Target, the putative virulence protein VirF-like from Rhizobiaceae: MDRDRQRARTAGNSSRDGGGAERNSHFPNDLLAEVASRLPTHDTSETANNLANFELMSRSAREAVQASSVGTFHQRINRLGSSARALHDRALAQVAPDQGAPDRVFAQAVAPVLAPTFKFQTPERKTDAVDRILNIEAPRNQAMALAKIGDHLGDLDSANRSRLINRAVQLTTHSADVITRHNAARALLKGYHHLSAGQQSQLSVDYLQSVSTLPGDEPLAVSASRHAAQVPLPSLDRRIDEAQAQAHGHAGEQGPISRAQLRGMRTTAESLNRADSDARSELASSSRSRERNWGR

Starting minibinder: SREEAKEFVIDNLEDEEDMTQSIIFMYKISLKFLKSQKNKSEEQISFVKKKLKARKKKLKEVKKALKDAENYP

Predicted starting complex, target first:
Amino acid sequence: MDRDRQRARTAGNSSRDGGGAERNSHFPNDLLAEVASRLPTHDTSETANNLANFELMSRSAREAVQASSVGTFHQRINRLGSSARALHDRALAQVAPDQGAPDRVFAQAVAPVLAPTFKFQTPERKTDAVDRILNIEAPRNQAMALAKIGDHLGDLDSANRSRLINRAVQLTTHSADVITRHNAARALLKGYHHLSAGQQSQLSVDYLQSVSTLPGDEPLAVSASRHAAQVPLPSLDRRIDEAQAQAHGHAGEQGPISRAQLRGMRTTAESLNRADSDARSELASSSRSRERNWGR
Amino acid sequence: SREEAKEFVIDNLEDEEDMTQSIIFMYKISLKFLKSQKNKSEEQISFVKKKLKARKKKLKEVKKALKDAENYP
């Protein structure tokens, strides 16, 4: 897709193009901008650091970046990252140590907010989040957290990603609890492209054999589907009433904000994650157009 | 409270939606695998296509149930 429009010549495209001020640098500004355009990596936090370090090399490097689409990109990912880290911290604050079943609240409602923010976190903060997941004591809650974050495994460094994948494999293989095995398998399916070829092959064979016999085909999904077909139904009211009865058993699980608000935070985190992906795609398209024009 | 119960039901239906999407993905990659084999079995391919179609139908039903729960008074 070609996204190089007249406005894709960013705020960095000033009327001072080609100014002679860069004669004192080791490199022309167009070469410095080209080098800078190759500094983004898969990881957003690493990208922000690489660009910041390049800008600190010299005044010419900073000016070249700031006058180009790379500078606009850098400013955008810094703003996205600031928002994502603030959201991450607010979500974690919803899990109090004295809360009834804090691991369950974390797995169900908080981890889904944190995962879309992974790519904006420092390596240390990524490790802290992974440690928090691996320190969940009940395997059922741990498998739920793994399933909820599975789509964002690619935003972790390879070491932390491997720690989570290995734990999910262990839970899928060794847990006596069928719900734990199901949720751990879901995490592996979401992270499928990060599995070894042997793990991919084993998961495909075992899951095909297991899915027709696993309770995941029967339980709430099947009931919910039948319920939806019979609207309006006492069964929806009954599900609400049953959930109220379960809420009595979970009275200490309320955090400072509602589950609906946490769901809203999750939506915001996913939106920030998507905006970063879009910004990267726009930068990549702009680079290809410049290279094509250069070849003339 | 009733609002908490409604949110619990919504959370469970969202989890069901997510689980169904994961199963659909698995059938899609299994189908690619079956079609890439030298000795590919049209019987196995047909079986997986049938399961995939059934899961896509279940996904639509789960999505409707979720919408109904979100609109529950």

All structures and outcomes here are computed predictions, untested by experiment.

## Variant 1

Problem: In the starting binder, threonine goes in place of Ser22, valine in place of Ser30 and glutamate in place of Ala65: gain, loss or wash?

Solution: A predicted gain. Both serines only graze the target, whereas Thr22 rests against target Arg186 and Leu189, and Val30 against target Leu208. Glu65 reaches target Leu233, where alanine has no steady partner. Added nonpolar contact may help, though no change is isolated. This becomes the parent sequence, the basis for further changes and comparisons.

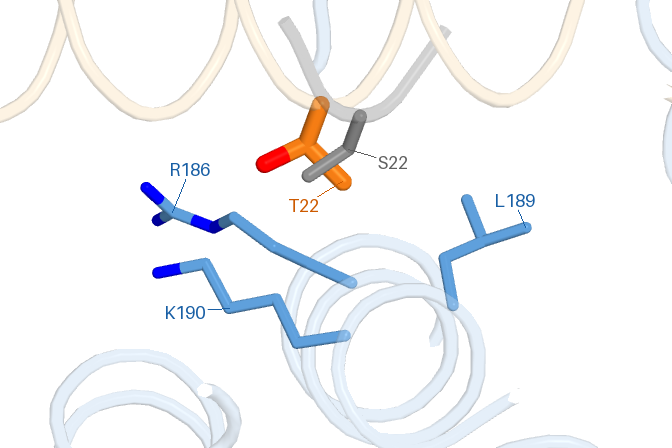
Threonine (orange) in place of binder Ser22 (gray), with target Arg186, Leu189 and Lys190 (blue). These views use one predicted model apiece and draw its polar contacts as dashes; a bond that most other predictions lack is treated as absent in the text.

## Variant 2

Problem: Is the binder likely to suffer with isoleucine in place of Arg2, lysine in place of Glu14 and leucine in place of Ile29?

Solution: Yes, predicted binding suffers greatly. Ile2 still touches target Gln244 but lacks arginine's hydrogen bond to it and salt bridge to target Asp241. Lys14 loses glutamate's bridges to target Arg263 and Arg266, which plausibly repel it. Leu29 preserves contact with target Tyr192, so the charge changes are the likelier causes.

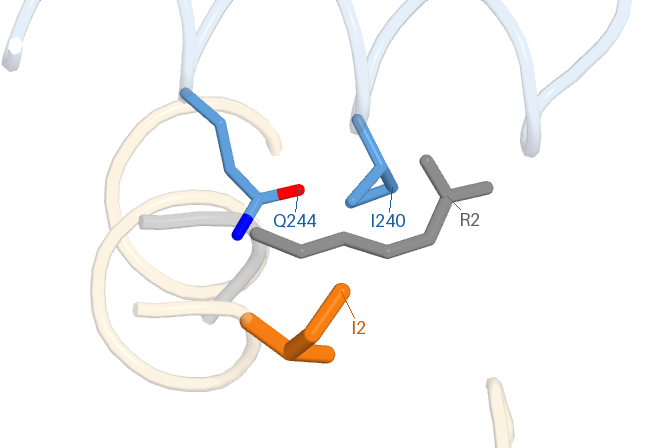
Isoleucine in place of binder Arg2, near target Ile240 and Gln244, with the old binder overlaid on the new pose.

## Variant 3

Problem: What consequence do proline in place of Arg2 and serine in place of Glu61 have for the binder?

Solution: Modelled binding becomes much weaker. Pro2 gives up arginine's contacts with target Ile240, Asp241 and Gln244, Ser61 loses a faint touch on target Leu233, and the binder shifts. Arg2 again looks important, although proline might also alter the start of the first helix.

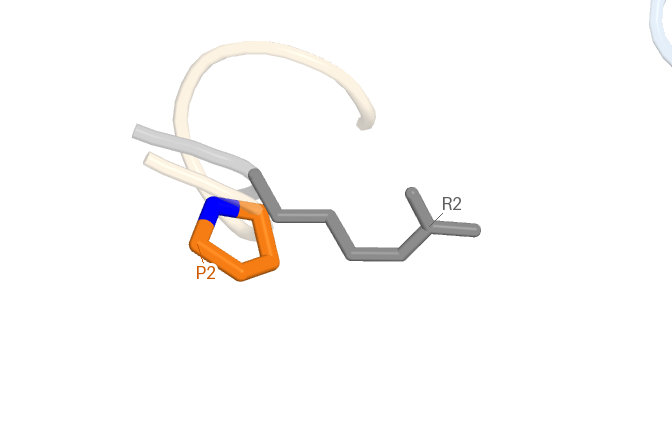
Proline in place of binder Arg2, with the old binder overlaid on the new pose and no target residue close enough to draw.

## Variant 4

Problem: Would you keep or drop a binder with glutamate in place of Leu13 and arginine in place of Ala69?

Solution: Drop it; expected binding falls sharply. In the parent sequence, Leu13 brushes target Arg239 and Ala69 sits against target Leu236. The variant cannot be placed reliably, so its contacts are unknown. Arginine may be too bulky for alanine's spot.

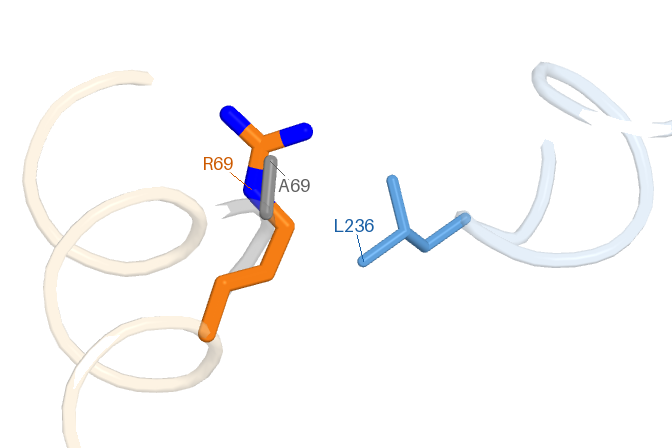
Arginine in place of binder Ala69, overlaid on the parent pose beside target Leu236.

## Variant 5

Problem: Evaluate methionine in place of Thr22 and glutamine in place of Lys51 against the parent sequence.

Solution: The variant probably underperforms it. Met22 keeps threonine's contacts with target Arg186 and Leu189 and adds target Lys190. Gln51 loses lysine's marginal contacts with target Gly216 and Arg226. These differences do not clearly explain the decline.

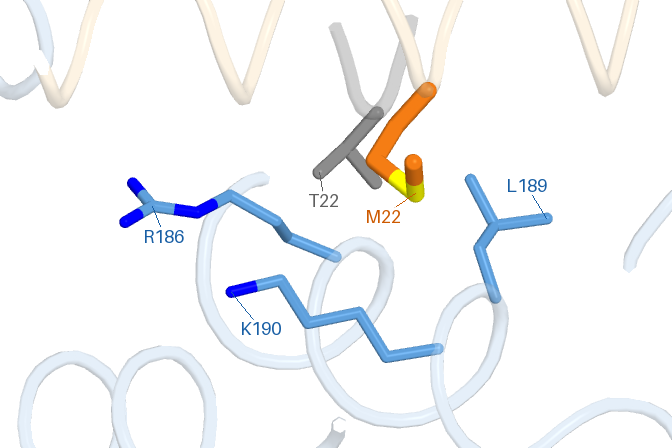
Methionine in place of binder Thr22, with target Arg186, Leu189 and Lys190.

## Variant 6

Problem: A quick check on histidine in place of both Glu61 and Tyr72 in the binder: gain, loss or wash?

Solution: A predicted wash, so the parent sequence stays. Like tyrosine, His72 lies against target Leu236 and Ile240 and hydrogen-bonds to target Asp237, suggesting that another polar ring can serve. His61 meets target Leu233 more fully than glutamate does, without net benefit.

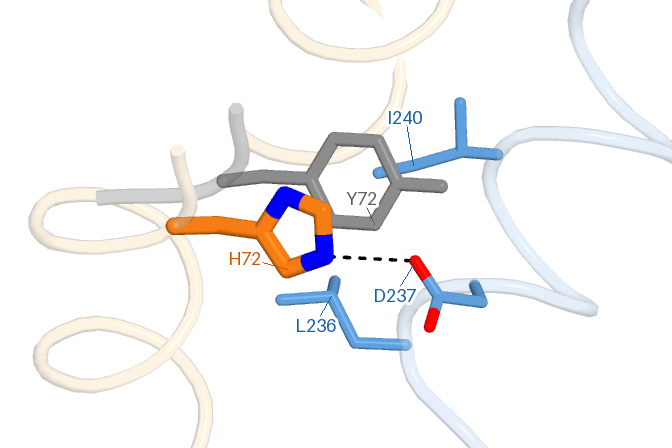
Histidine in place of binder Tyr72, with target Leu236, Asp237 and Ile240.

## Variant 7

Problem: Could you say whether histidine in place of Asp11 and asparagine in place of Lys58 are likely to hurt the binder?

Solution: The interaction probably stays the same, and the parent sequence stands. His11 trades salt bridges with target Arg259 and Arg263 for glancing contact with target Gln108 and Lys148. Binder position 58 moves its light touch from target Leu233 to Ala228. Asp11's bridges appear dispensable here.

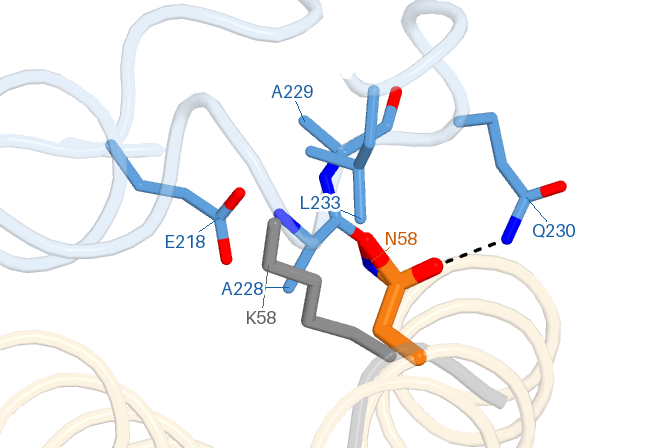
Asparagine in place of binder Lys58, with target Glu218, Ala228 and Leu233.

## Variant 8

Problem: What happens when the binder has threonine in place of Ile10 and glutamine in place of Asp15?

Solution: Predicted binding becomes far weaker, and no dependable arrangement emerges. In the parent sequence, Ile10 leans on target Arg263 and Asp15 pairs with target Arg186. Threonine offers less nonpolar surface and glutamine has no charge; either could be responsible.

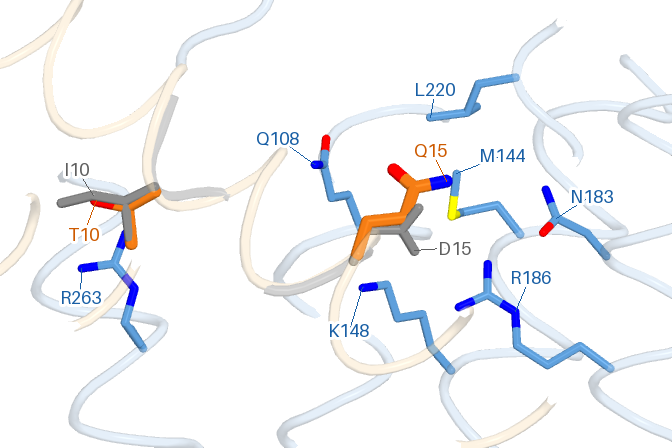
Glutamine in place of binder Asp15 and threonine in place of Ile10, overlaid on the parent pose near target Lys148, Arg186 and Arg263.

## Variant 9

Problem: Would you keep a binder with isoleucine in place of Lys57 and leucine in place of Tyr72?

Solution: Drop it; computed binding suffers. Binder position 57 has no lasting target contact either way. Leu72 only skims target Leu236 and Ile240 and lacks tyrosine's hydrogen bond to target Asp237, making the missing polar ring the likelier cause.

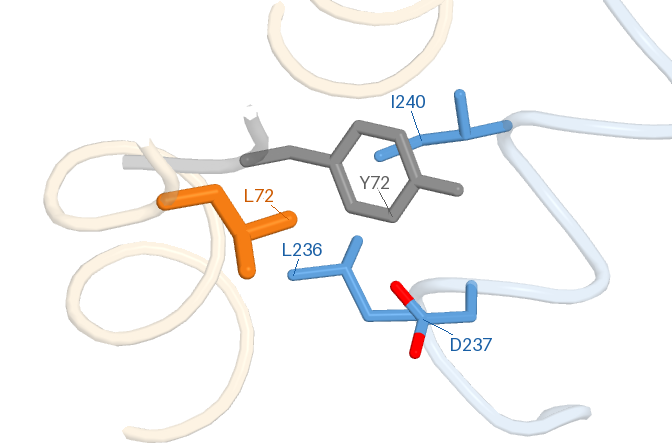
Leucine in place of binder Tyr72, with target Leu236, Asp237 and Ile240.

## Variant 10

Problem: Compare the parent sequence with a variant carrying asparagine in place of Ala5, tyrosine in place of Glu7 and isoleucine in place of Phe8.

Solution: The variant probably does worse, and it sits differently. Asn5 loses alanine's fit against target Ala243 and Gln244. Tyr7 touches target Arg259, Ala260 and Arg263 but forfeits glutamate's salt bridge to the last. Ile8 meets target Arg259, whereas phenylalanine grazes target Ala243. Crowding or the lost charge could explain the result.

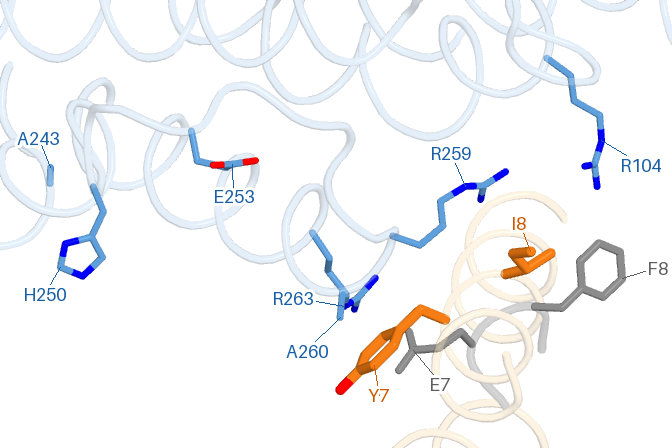
Tyrosine in place of binder Glu7 and isoleucine in place of Phe8, with target Ala243, Arg259, Ala260 and Arg263.

## Variant 11

Problem: Alanine in place of Asp15 and valine in place of Lys50 in the binder: gain, loss or wash?

Solution: A large predicted loss, with no trustworthy placement. Lys50 has no steady target partner in the parent sequence, while Asp15 bridges to target Arg186. Both variants that remove this aspartate fare badly, suggesting that its charge matters, though neither changes it alone.

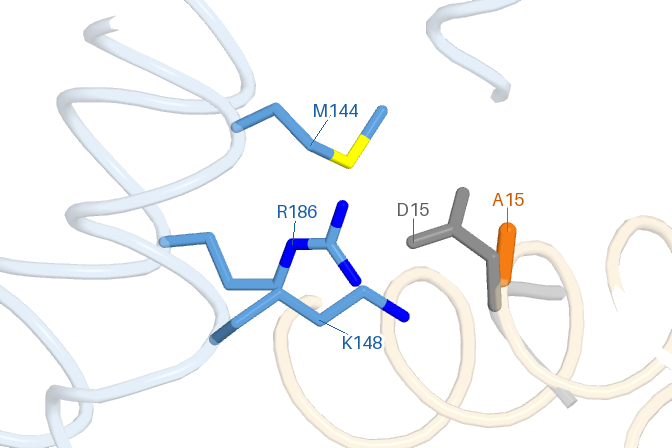
Alanine in place of binder Asp15, overlaid on the parent pose near target Met144, Lys148 and Arg186.

## Variant 12

Problem: Are valine in place of Ile29 and isoleucine in place of Tyr72 likely to hurt the binder?

Solution: Yes, modelled binding drops steeply. Val29 retains contact with target Tyr192, but Ile72 loses tyrosine's hold on target Leu236, Asp237 and Ile240. The binder shifts, and its Arg2 loses contacts with target Ile240, Asp241 and Gln244. As with leucine, an aliphatic side chain seems a poor substitute for the ring.

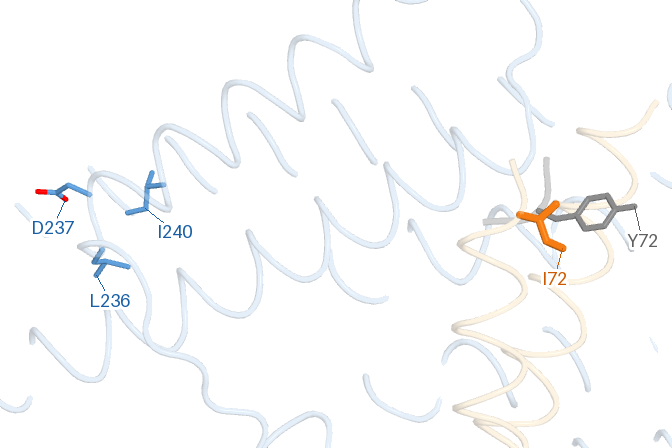
Isoleucine in place of binder Tyr72, with target Leu236, Asp237 and Ile240.

## Variant 13

Problem: What consequence do glutamate in place of Lys6 and valine in place of Phe25 have for the binder?

Solution: Expected binding becomes much weaker, and the binder's position is uncertain. In the parent sequence, Lys6 merely brushes target Ile240, while Phe25 covers target Leu189 and Tyr192. Valine may be too short for that hydrophobic patch, though the charge reversal could contribute.

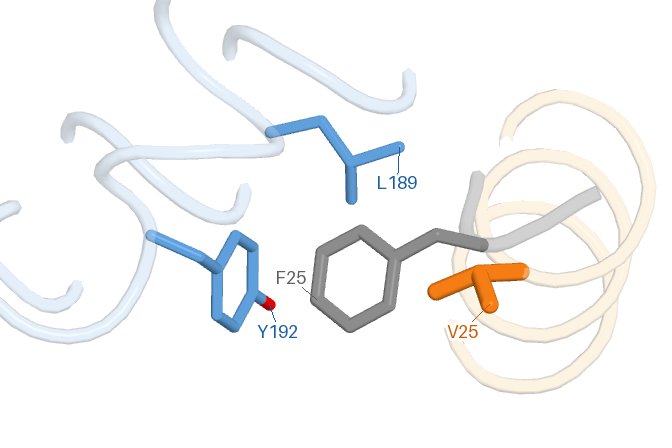
Valine in place of binder Phe25, with target Leu189 and Tyr192.

## Variant 14

Problem: Would you keep or drop a binder with methionine in place of Phe8 and glycine in place of Met26?

Solution: Keep it; predicted binding improves. Met8 settles against target Ala243, which phenylalanine only grazes, perhaps because a flexible chain fits better. Gly26 retains little of methionine's contact with target Leu189 and Tyr207, so contacts alone show no benefit there. Binder Asp11 also switches a salt bridge from target Arg263 to Arg266. Neither change is isolated, and both enter the parent sequence.

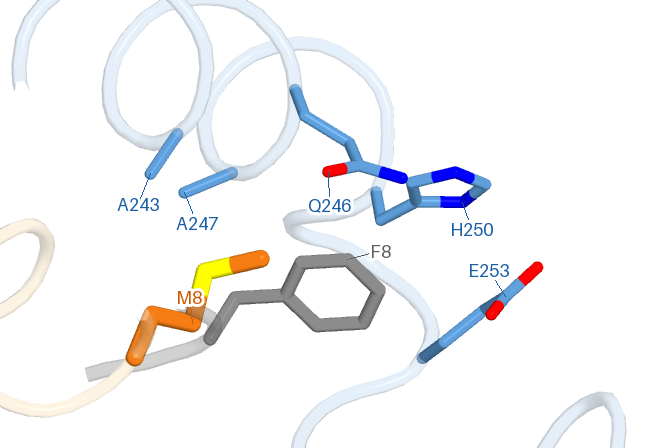
Methionine in place of binder Phe8, with target Ala243, Gln246 and Ala247.

## Variant 15

Problem: Evaluate glutamate in place of Met19 and tyrosine in place of Phe33 against the parent sequence.

Solution: The variant probably outperforms it. Glu19 keeps methionine's contact with target Arg186 and adds packing and a hydrogen bond with target His182. Tyr33 keeps phenylalanine's contacts with target Ser204 and Val205 and also reaches target Leu208. An acid plausibly suits the basic surroundings, but either change may help. Both are carried forward.

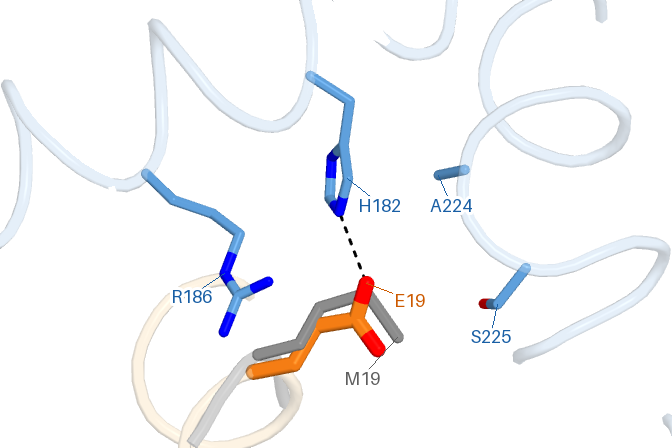
Glutamate in place of binder Met19, with target His182, Arg186, Ala224 and Ser225.

## What the target wants

Variant 15 is the best design, predicted to bind far better than the start: SREEAKEMVIDNLEDEEDETQTIIFGYKIVLKYLKSQKNKSEEQISFVKKKLKARKKKLKEVKKELKDAENYP

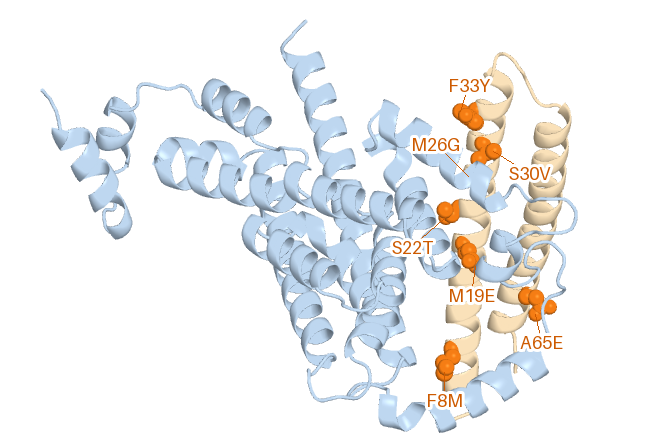
The final complex, with the target pale blue, the binder pale orange and side chains that differ from the start as orange spheres.

The predictions favor acids along the binder's first helix, notably Glu14 facing target Arg263 and Arg266, Asp15 facing target Lys148 and Arg186, and Glu19 beside target His182. Further along, they favor hydrophobic packing: compact Thr22 and aromatic Phe25 against target Leu189, then Val30 and Tyr33 against target Leu208.

Along the target helix from Leu236 to Gln244, they favor arginine at binder position 2, small residues at 5 and 69, methionine at 8, and a hydrogen-bonding ring, tyrosine or histidine, at 72.

They disfavor removing binder Arg2, reversing the charge at 14, neutralizing 15, shrinking 25, enlarging 5 or 69, lengthening 22 to methionine, and putting leucine or isoleucine at 72. Because every variant combines changes, each of these preferences remains an inference.